# Mutating a nanobody against a CDI immunity protein

The target is a CDI immunity protein domain-containing protein from Bacillales.

Target sequence: MEDKNKKLVNYYFQVLGDDRFLKVLEKLAGGEGYGIEHVWCVFAEDYEEWEEDYFGDEGIAFYFDYPAVEEDEEVIIDYETLFIYLKEITGDYIARHPENESEIEKYMNKIKERYQIKKSWKVNHLGGNQ

Starting nanobody, numbered sequentially: QVQLQESGGGLVQAGGSLRLSCAASGSITRRNGWGWYRQAPGKQRELVAAINILEITNYANSVKGRFTISRDNAANTVYLQMNSLKPEDTAVYYCNVSKRTGLDSKEEYWGQGTQVTVSS

Predicted structure:
């Protein structure tokens, strides 16, 4: 399941393409979703509980609908997991586009701040255990 | 492609009850929402009731306490139980299914409508 989720999040960036890469990171850094028809992501806080796509109070969802995939797929992950995936994905992008490294670092720092806010409510009560 | 078939409309006396059904055929994902809308002659179509996959509901103020929307996911069917009917409820009732297809885009499918007539 973890390998499948990572593959699908990679696929999201592959489908959107490198020409949209910086835009996607800018949106994620601002807590906003982004996508094209049949391939998009949204944050949990974008939905009220009565909305058809509500999936809970926290996290980010990536949706992949036919015909972008053979059968509709979705990935729902927390912000810590998102950041872990983004570190690898942005590393690969920088290898292809080293001129954009400083802008990528700016967006990743903003996302990390968002992650740290969520991480603080997950703090171990017993001083570093788990 | 989704196709919707409404049933259960008709003529009923004020104070009576009707149960509308709407069955969907074709490919429906769990990420759809169902709604019932109505349109009286010379008026705009208005939302009556909506229900999402978590069965959280939303009702027009004019029908709260009298109408109940429910869904049967195994049968791909939505229902509208209409109790304590009033002449003001007379309208063509349409079911609607919506599926989000992108961040800011949806596909919506509509039934042909079923007439509900409430006589005094």
């Amino acid at each position: 399941m973890e390998d499948k989720n990572k593959k699908l999040v990679n696929y999201y960036f592959q489908v959107l393409g490198d020409d949209r890469f910086l835009k996607v990171l800018e949106k994620l850094a601002g807590g906003e979703g982004y996508g094209i028809e049949h391939v998009w992501c949204v944050f949990a806080e974008d939905y009220e509980e009565w909305e058809e796509d509500y999936f809970g109070d926290e996290g980010i969802a990536f949706y992949f609908d036919y015909p972008a995939v053979e059968e509709d797929e979705e990935v729902i992950i927390d912000y810590e997991t998102l950041f872990i995936y983004l570190k690898e994905i942005t590393g690969d992008y920088i290898a292809r586009h080293p001129e954009n490294e400083s802008e990528i670092e700016k967006y990743m720092n903003k996302i990390k701040e968002r992650y740290q806010i969520k991480k603080s409510w997950k703090v171990n009560h017993l001083g570093g255990n788990q | 492609q989704v196709q919707l078939q409404e049933s259960g409309g008709g003529l009923v006396q004020a104070g009576g009850s009707l149960r509308l059904s709407c069955a969907a055929s074709g490919s429906i994902t769990r990420r759809n929402g169902w709604g019932w809308y109505r349109q009286a002659p010379g008026k705009q179509r208005e939302l009556v009731a909506a229900i999402n996959i978590l069965e959280i509901t939303n009702y027009a103020n004019s029908v709260k306490g009298r109408f109940t929307i429910s869904r049967d996911n195994a049968a791909n069917t939505v229902y509208l139980q209409m109790n304590s009917l009033k002449p003001e409820d007379t309208a063509v009732y349409y079911c609607n299914v919506s599926k989000r297809t992108g961040l800011d885009s949806k596909e919506e499918y509509w039934g042909q409508g079923t007439q509900v007539t409430v006589s005094s």

All structures and outcomes below were computed rather than measured, so they are plausible but untested predictions.

## Asn32Lys, Arg100Met and Gly102Leu

This variant scored below the starting sequence and was discarded. In the binder's CDR3, Arg100 had lain against the target's Trp40 and formed a salt bridge with its Asp53, which methionine cannot do. Gly102 had grazed the target, and CDR1's Asn32 had no stable contact. The variant could not be placed reliably, so the cause stayed uncertain.

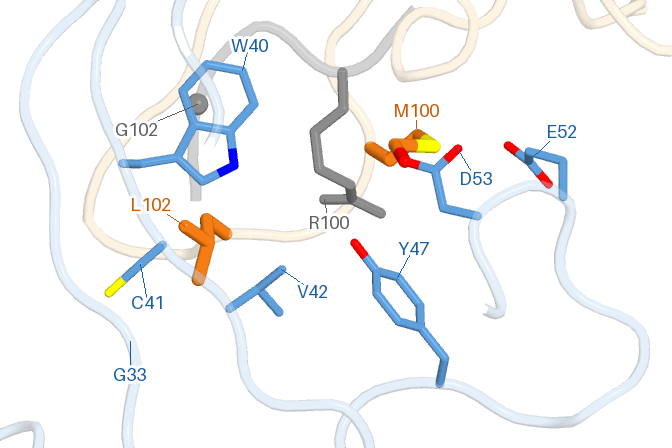
Arg100Met and Gly102Leu near target Trp40 and Asp53, with old side chains gray, new ones orange and target residues blue. Here and below, any dashes link polar atoms that lie close in one sampled model; the description keeps to bonds found in a majority of the models.

## Ser98Asp and Leu103Ile

These CDR3 mutations were predicted to weaken binding and were dropped. Ser98 had hydrogen-bonded to target Glu52, while Leu103 had rested on target Gly33, Tyr34 and Trp40. Aspartate beside a glutamate might be repelled, but no dependable pose supported that inference.

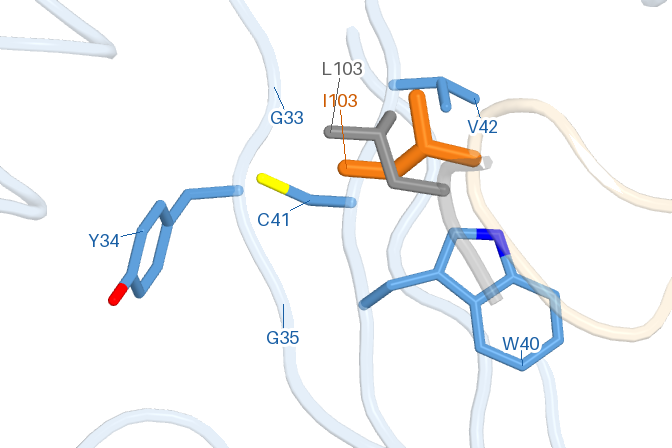
Leu103Ile beside target Gly33, Tyr34 and Trp40.

## Ile53Gln and Ser98Gln

The variant scored level with the parent sequence, which was retained. CDR2's Ile53 had only brushed target Glu52, whereas glutamine hydrogen-bonded to the backbone of target Tyr54 and touched Phe55. Gln98 leaned on Glu52 without serine's hydrogen bond, and binder Lys106 gained a salt bridge to target Asp53. Gains and losses may have cancelled.

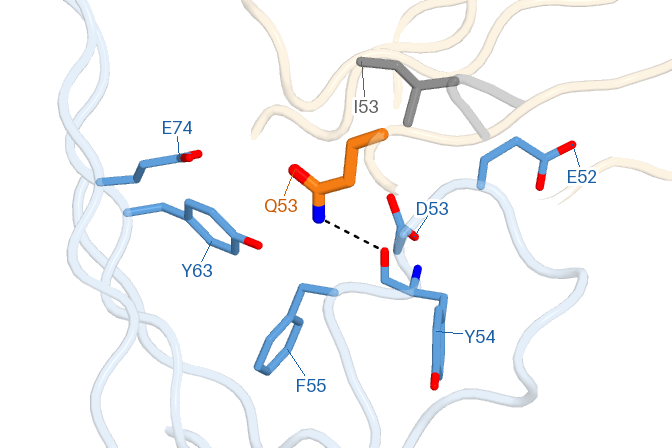
Ile53Gln near target Glu52, Tyr54 and Phe55.

## Arg30Ser

Predicted binding was essentially unchanged, and the parent sequence stayed. Serine gave up this CDR1 arginine's salt bridge to target Glu74 and made no lasting contact, suggesting that the bridge contributed little.

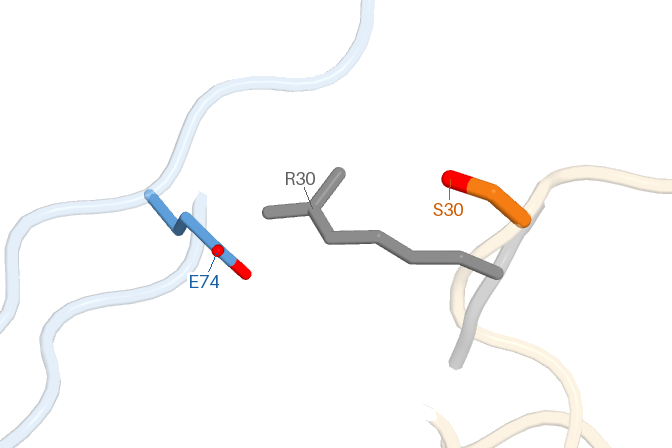
Arg30Ser near target Glu74.

## Thr29Ser and Ile56Val

This pair scored about the same as the parent sequence and was not adopted. Thr29 in CDR1 had skimmed target Asp72, and Ile56 in CDR2 had rested against target Glu49. Each mutation removed one methyl group, a seemingly tolerable trim, although the variant's placement was uncertain.

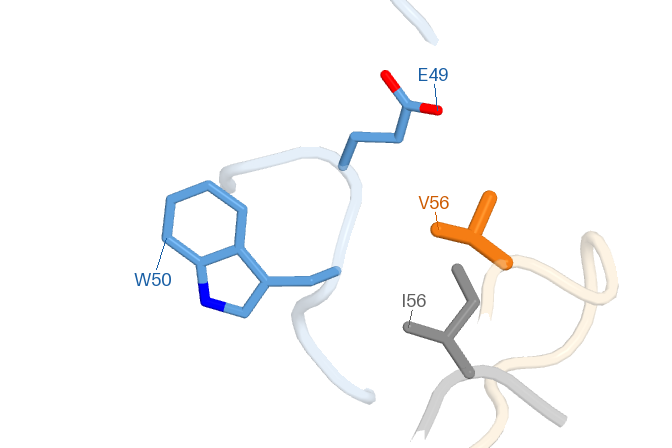
Ile56Val near target Glu49 and Trp50.

## Ile56Val and Leu103Ile

Again predicted binding hardly moved, leaving the parent sequence in place. Both mutations preserved hydrophobic character, at positions that had faced target Glu49 and the Tyr34/Trp40 patch respectively, though no trustworthy pose emerged. Tolerance of Ile103 here cast suspicion on Ser98Asp in the earlier pair.

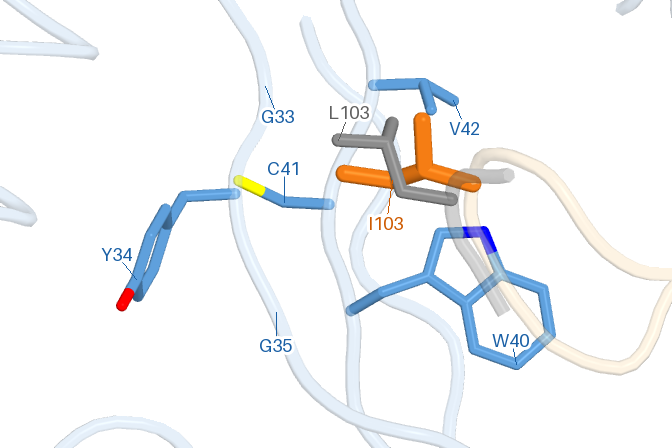
Leu103Ile beside target Tyr34, Trp40 and Val42.

## Arg31His, Asn52Ser and Leu54Asn

The variant scored below the parent sequence and was rejected. CDR1's Arg31 had lain on target Tyr63 and paired with Asp65 and Glu74. In CDR2, Asn52 had hydrogen-bonded to the target backbone at Glu49 and Glu51, and Leu54 had covered target Tyr54. The replacements offered less charge, reach and hydrophobic surface, respectively, but the pose was unresolved and none could be singled out.

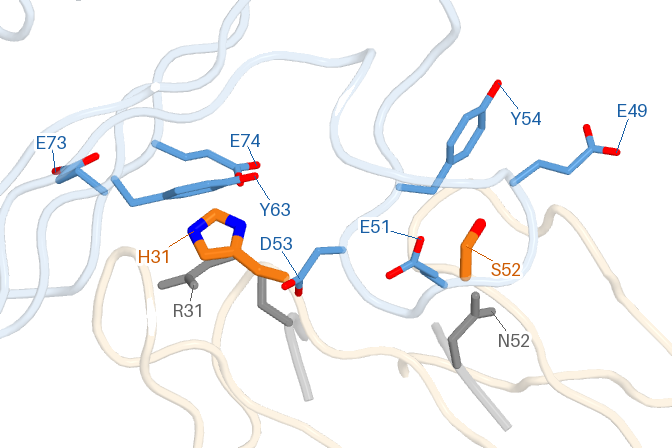
Arg31His and Asn52Ser near target Glu49, Glu51, Tyr63 and Glu74.

## Arg30Ser and Asn58Lys

Weaker binding was predicted for this pair, so it was set aside. Since losing Arg30's bridge to target Glu74 had been neutral alone, Asn58Lys or the combination was probably responsible. Asn58, in CDR2, had made no persistent contact and the new pose was unreliable, so contacts did not explain the decline.

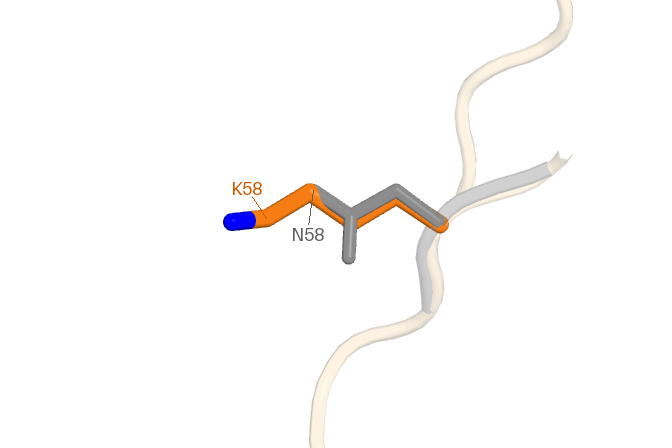
Asn58Lys with the variant overlaid on the earlier pose, where no target residue is close enough to draw.

## Arg100Lys

Lysine scored on a par with arginine, and the parent sequence was kept. Its positive tip and long aliphatic stem could plausibly serve target Asp53 and Trp40 as arginine had, but the model was too uncertain to show this.

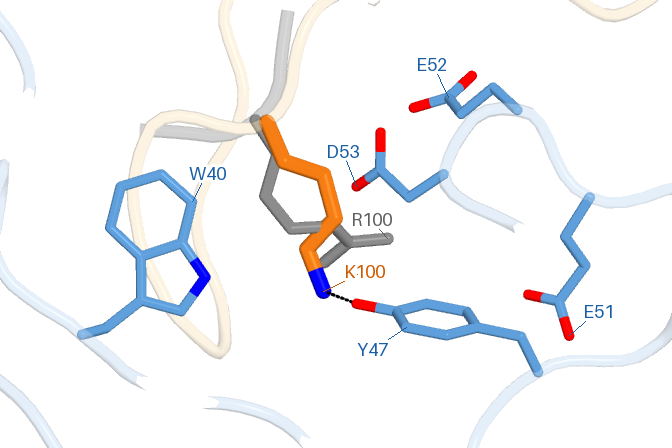
Arg100Lys near target Trp40 and Asp53.

## Ile53Arg

This mutation was predicted to strengthen binding greatly, and the variant became the parent sequence. Where isoleucine had grazed target Glu52, arginine lay against Tyr54, hydrogen-bonded to Tyr63 and formed a salt bridge with Glu74. Its length and charge apparently suited this mixture of aromatic and acidic residues, outweighing a lost backbone hydrogen bond between binder Thr101 and target His38.

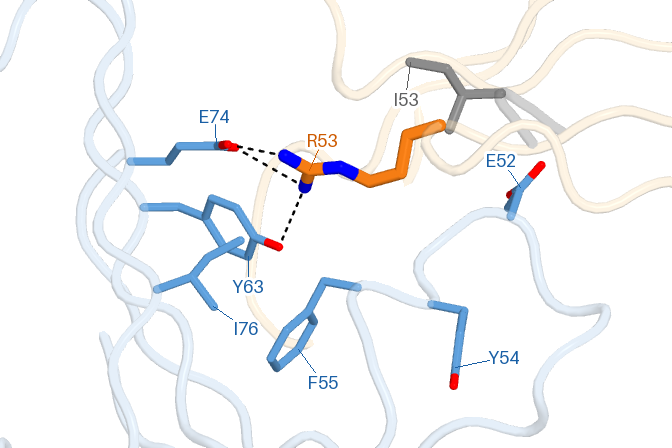
Ile53Arg among target Tyr54, Tyr63 and Glu74.

## Arg31Tyr and Gly33Ile

This CDR1 pair scored far below the new parent sequence and was discarded. Tyrosine could not reproduce Arg31's salt bridge with target Asp65, and isoleucine added bulk where the binder's Gly33 had just reached target Glu52. With no credible pose, either mutation might have been responsible.

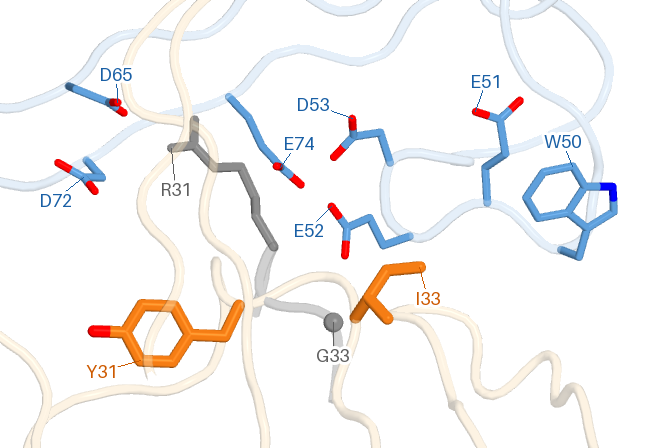
Arg31Tyr and Gly33Ile, overlaid on the earlier pose, near target Glu52 and Asp65.

## Arg31Asn

Asparagine was predicted to weaken binding and was not kept. Short and neutral, it only brushed target Glu52, Tyr63 and Glu74, replacing arginine's close contact with Tyr63 and bridge to Asp65. Binder Arg53 also lost its hydrogen bond to Tyr63, hinting that the two arginines worked together.

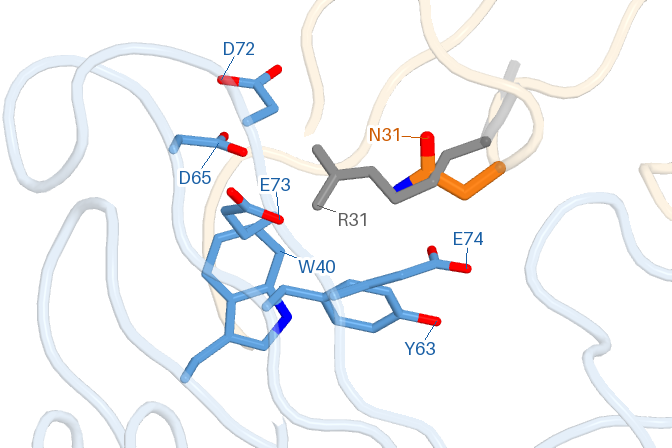
Arg31Asn near target Tyr63, Asp65 and Glu74.

## Arg100Leu

The variant fell below the parent sequence and was dropped. Leucine nestled against target Trp40, Asp53 and Tyr63 but forfeited the salt bridge to Asp53. Elsewhere, binder Arg53 gained contact with target Phe55, while Leu103 lost target Tyr34. Given the earlier tolerance of lysine, positive charge seemed more valuable here than extra hydrophobic contact.

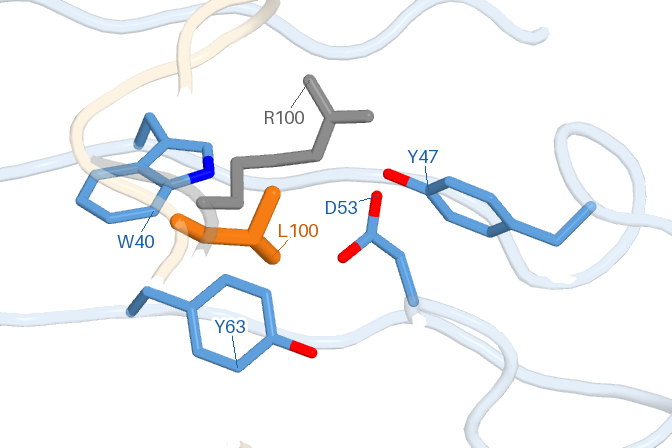
Arg100Leu among target Trp40, Asp53 and Tyr63.

## Arg31Thr

Threonine scored below arginine, so the parent sequence stood. It made no sustained target contact, and binder Leu103 lost touch with target Tyr34. The neighboring Arg30 took over the contacts with target Tyr63 and Asp65, apparently without fully compensating.

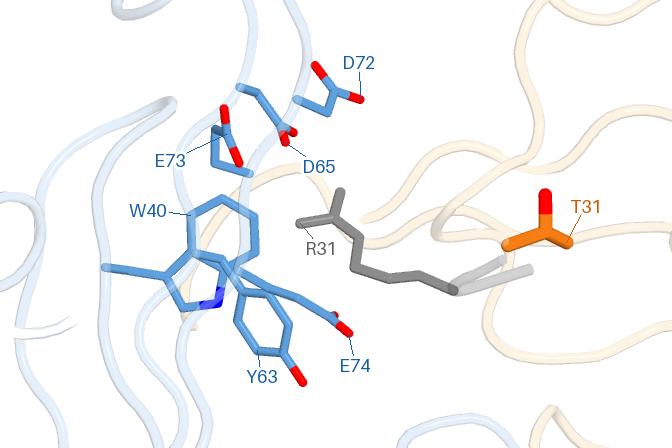
Arg31Thr near target Tyr63 and Asp65.

## Thr101Ile and Gly102Ser

Together these CDR3 mutations scored above the parent sequence and were carried forward. Thr101 had only skimmed target Trp40 and Asp65. Isoleucine settled against target Glu37 and His38, with its backbone hydrogen-bonding to the His38 backbone and to Trp40. Ser102, like glycine, made only light contacts, while binder Leu103 reached target Val42. The loop appeared better seated, although neither mutation was tested alone.

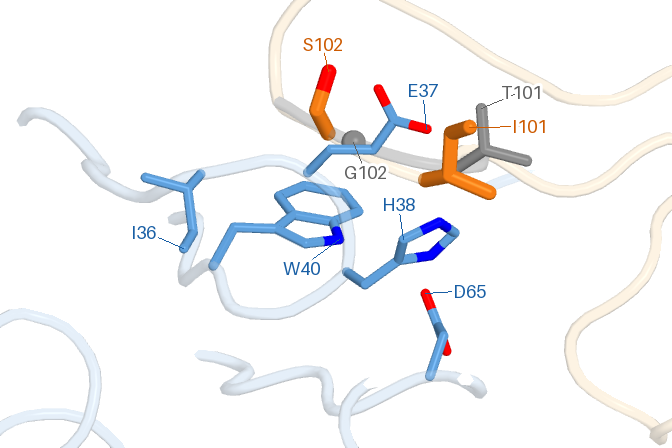
Thr101Ile and Gly102Ser beside target Glu37, His38 and Trp40.

## Arg31Lys

This substitution was predicted to weaken binding sharply and was rejected. Lysine kept both the contact with target Tyr63 and the bridge to Asp65, although binder Ile101 lost its hydrogen bond to target Trp40. The contacts hardly explained so large a drop. Arginine's flat guanidinium group may have provided a geometry that charge alone could not.

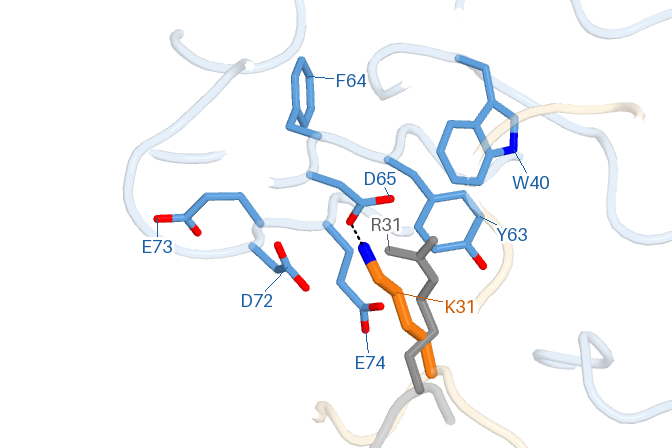
Arg31Lys near target Trp40, Tyr63 and Asp65.

## Arg30Ser, Ser105Thr and Lys106Arg

Stronger binding was predicted for this variant, which became the parent sequence. In CDR3, Lys106 had paired with target Glu52, whereas arginine bridged both Glu51 and Glu52. Thr105 newly brushed target Glu37, and position 30 had no stable contact before or after. Binder Asn52 also gained contact with target Trp50, and Arg53 a backbone hydrogen bond with Glu52. The added salt bridge was a plausible cause, but Lys106Arg was never isolated.

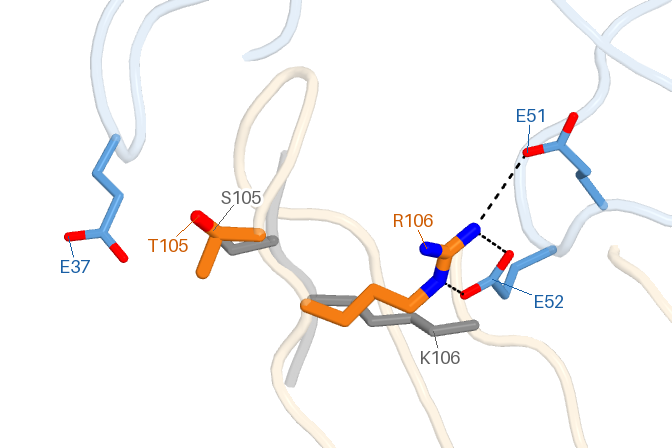
Lys106Arg and Ser105Thr near target Glu37, Glu51 and Glu52.

## Arg31Asn in the updated parent sequence

This time asparagine scored far below the parent sequence and was again discarded. Arg31 had by now been lying against target Asp53 and Tyr63 and bridging both Asp65 and Asp72. That wider role may explain the steeper penalty, though the variant's pose could not be established.

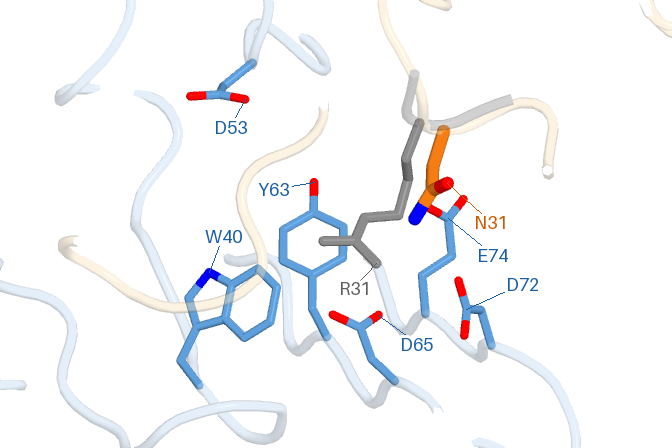
Arg31Asn near target Asp53, Tyr63, Asp65 and Asp72.

## The final design

The best design carried Arg30Ser, Ile53Arg, Thr101Ile, Gly102Ser, Ser105Thr and Lys106Arg. It scored far above the starting nanobody, and its interface was predicted with moderate confidence.

Final sequence: QVQLQESGGGLVQAGGSLRLSCAASGSITSRNGWGWYRQAPGKQRELVAAINRLEITNYANSVKGRFTISRDNAANTVYLQMNSLKPEDTAVYYCNVSKRISLDTREEYWGQGTQVTVSS

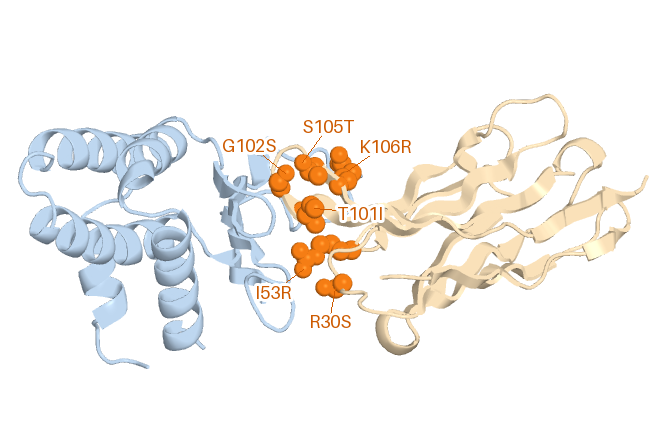
The final complex, with the target pale blue, the binder pale orange and mutated side chains as orange spheres.

## What this target wants from a binder

The predictions favored long, positive side chains against this acidic, aromatic surface. Arg53, reaching target Tyr54, Tyr63 and Glu74, gave the clearest single gain. Arg31, facing target Tyr63, Asp65 and Asp72, outperformed every replacement tried alone, including lysine. Position 100 preferred arginine or lysine near target Glu51 and Asp53. Binder Lys99 paired with target Asp65 and Asp72, and Arg106 with Glu51 and Glu52.

Around these charges, the models favored hydrophobic side chains: Ile101, introduced with Ser102, against target Glu37 and His38; Leu103 on target Tyr34, Trp40 and Val42; and Leu54 on target Tyr54 and Phe55. Binder Asn52 and Ser98 supplied hydrogen bonds to the target's Glu49–Glu52 loop.

The predictions argued against replacing Arg31, removing the charge at position 100 and, more tentatively, placing an acid at position 98. Positive charge was not useful everywhere: Arg30 was dispensable, and both variants that added lysine at a position without stable target contact scored below their parent sequence.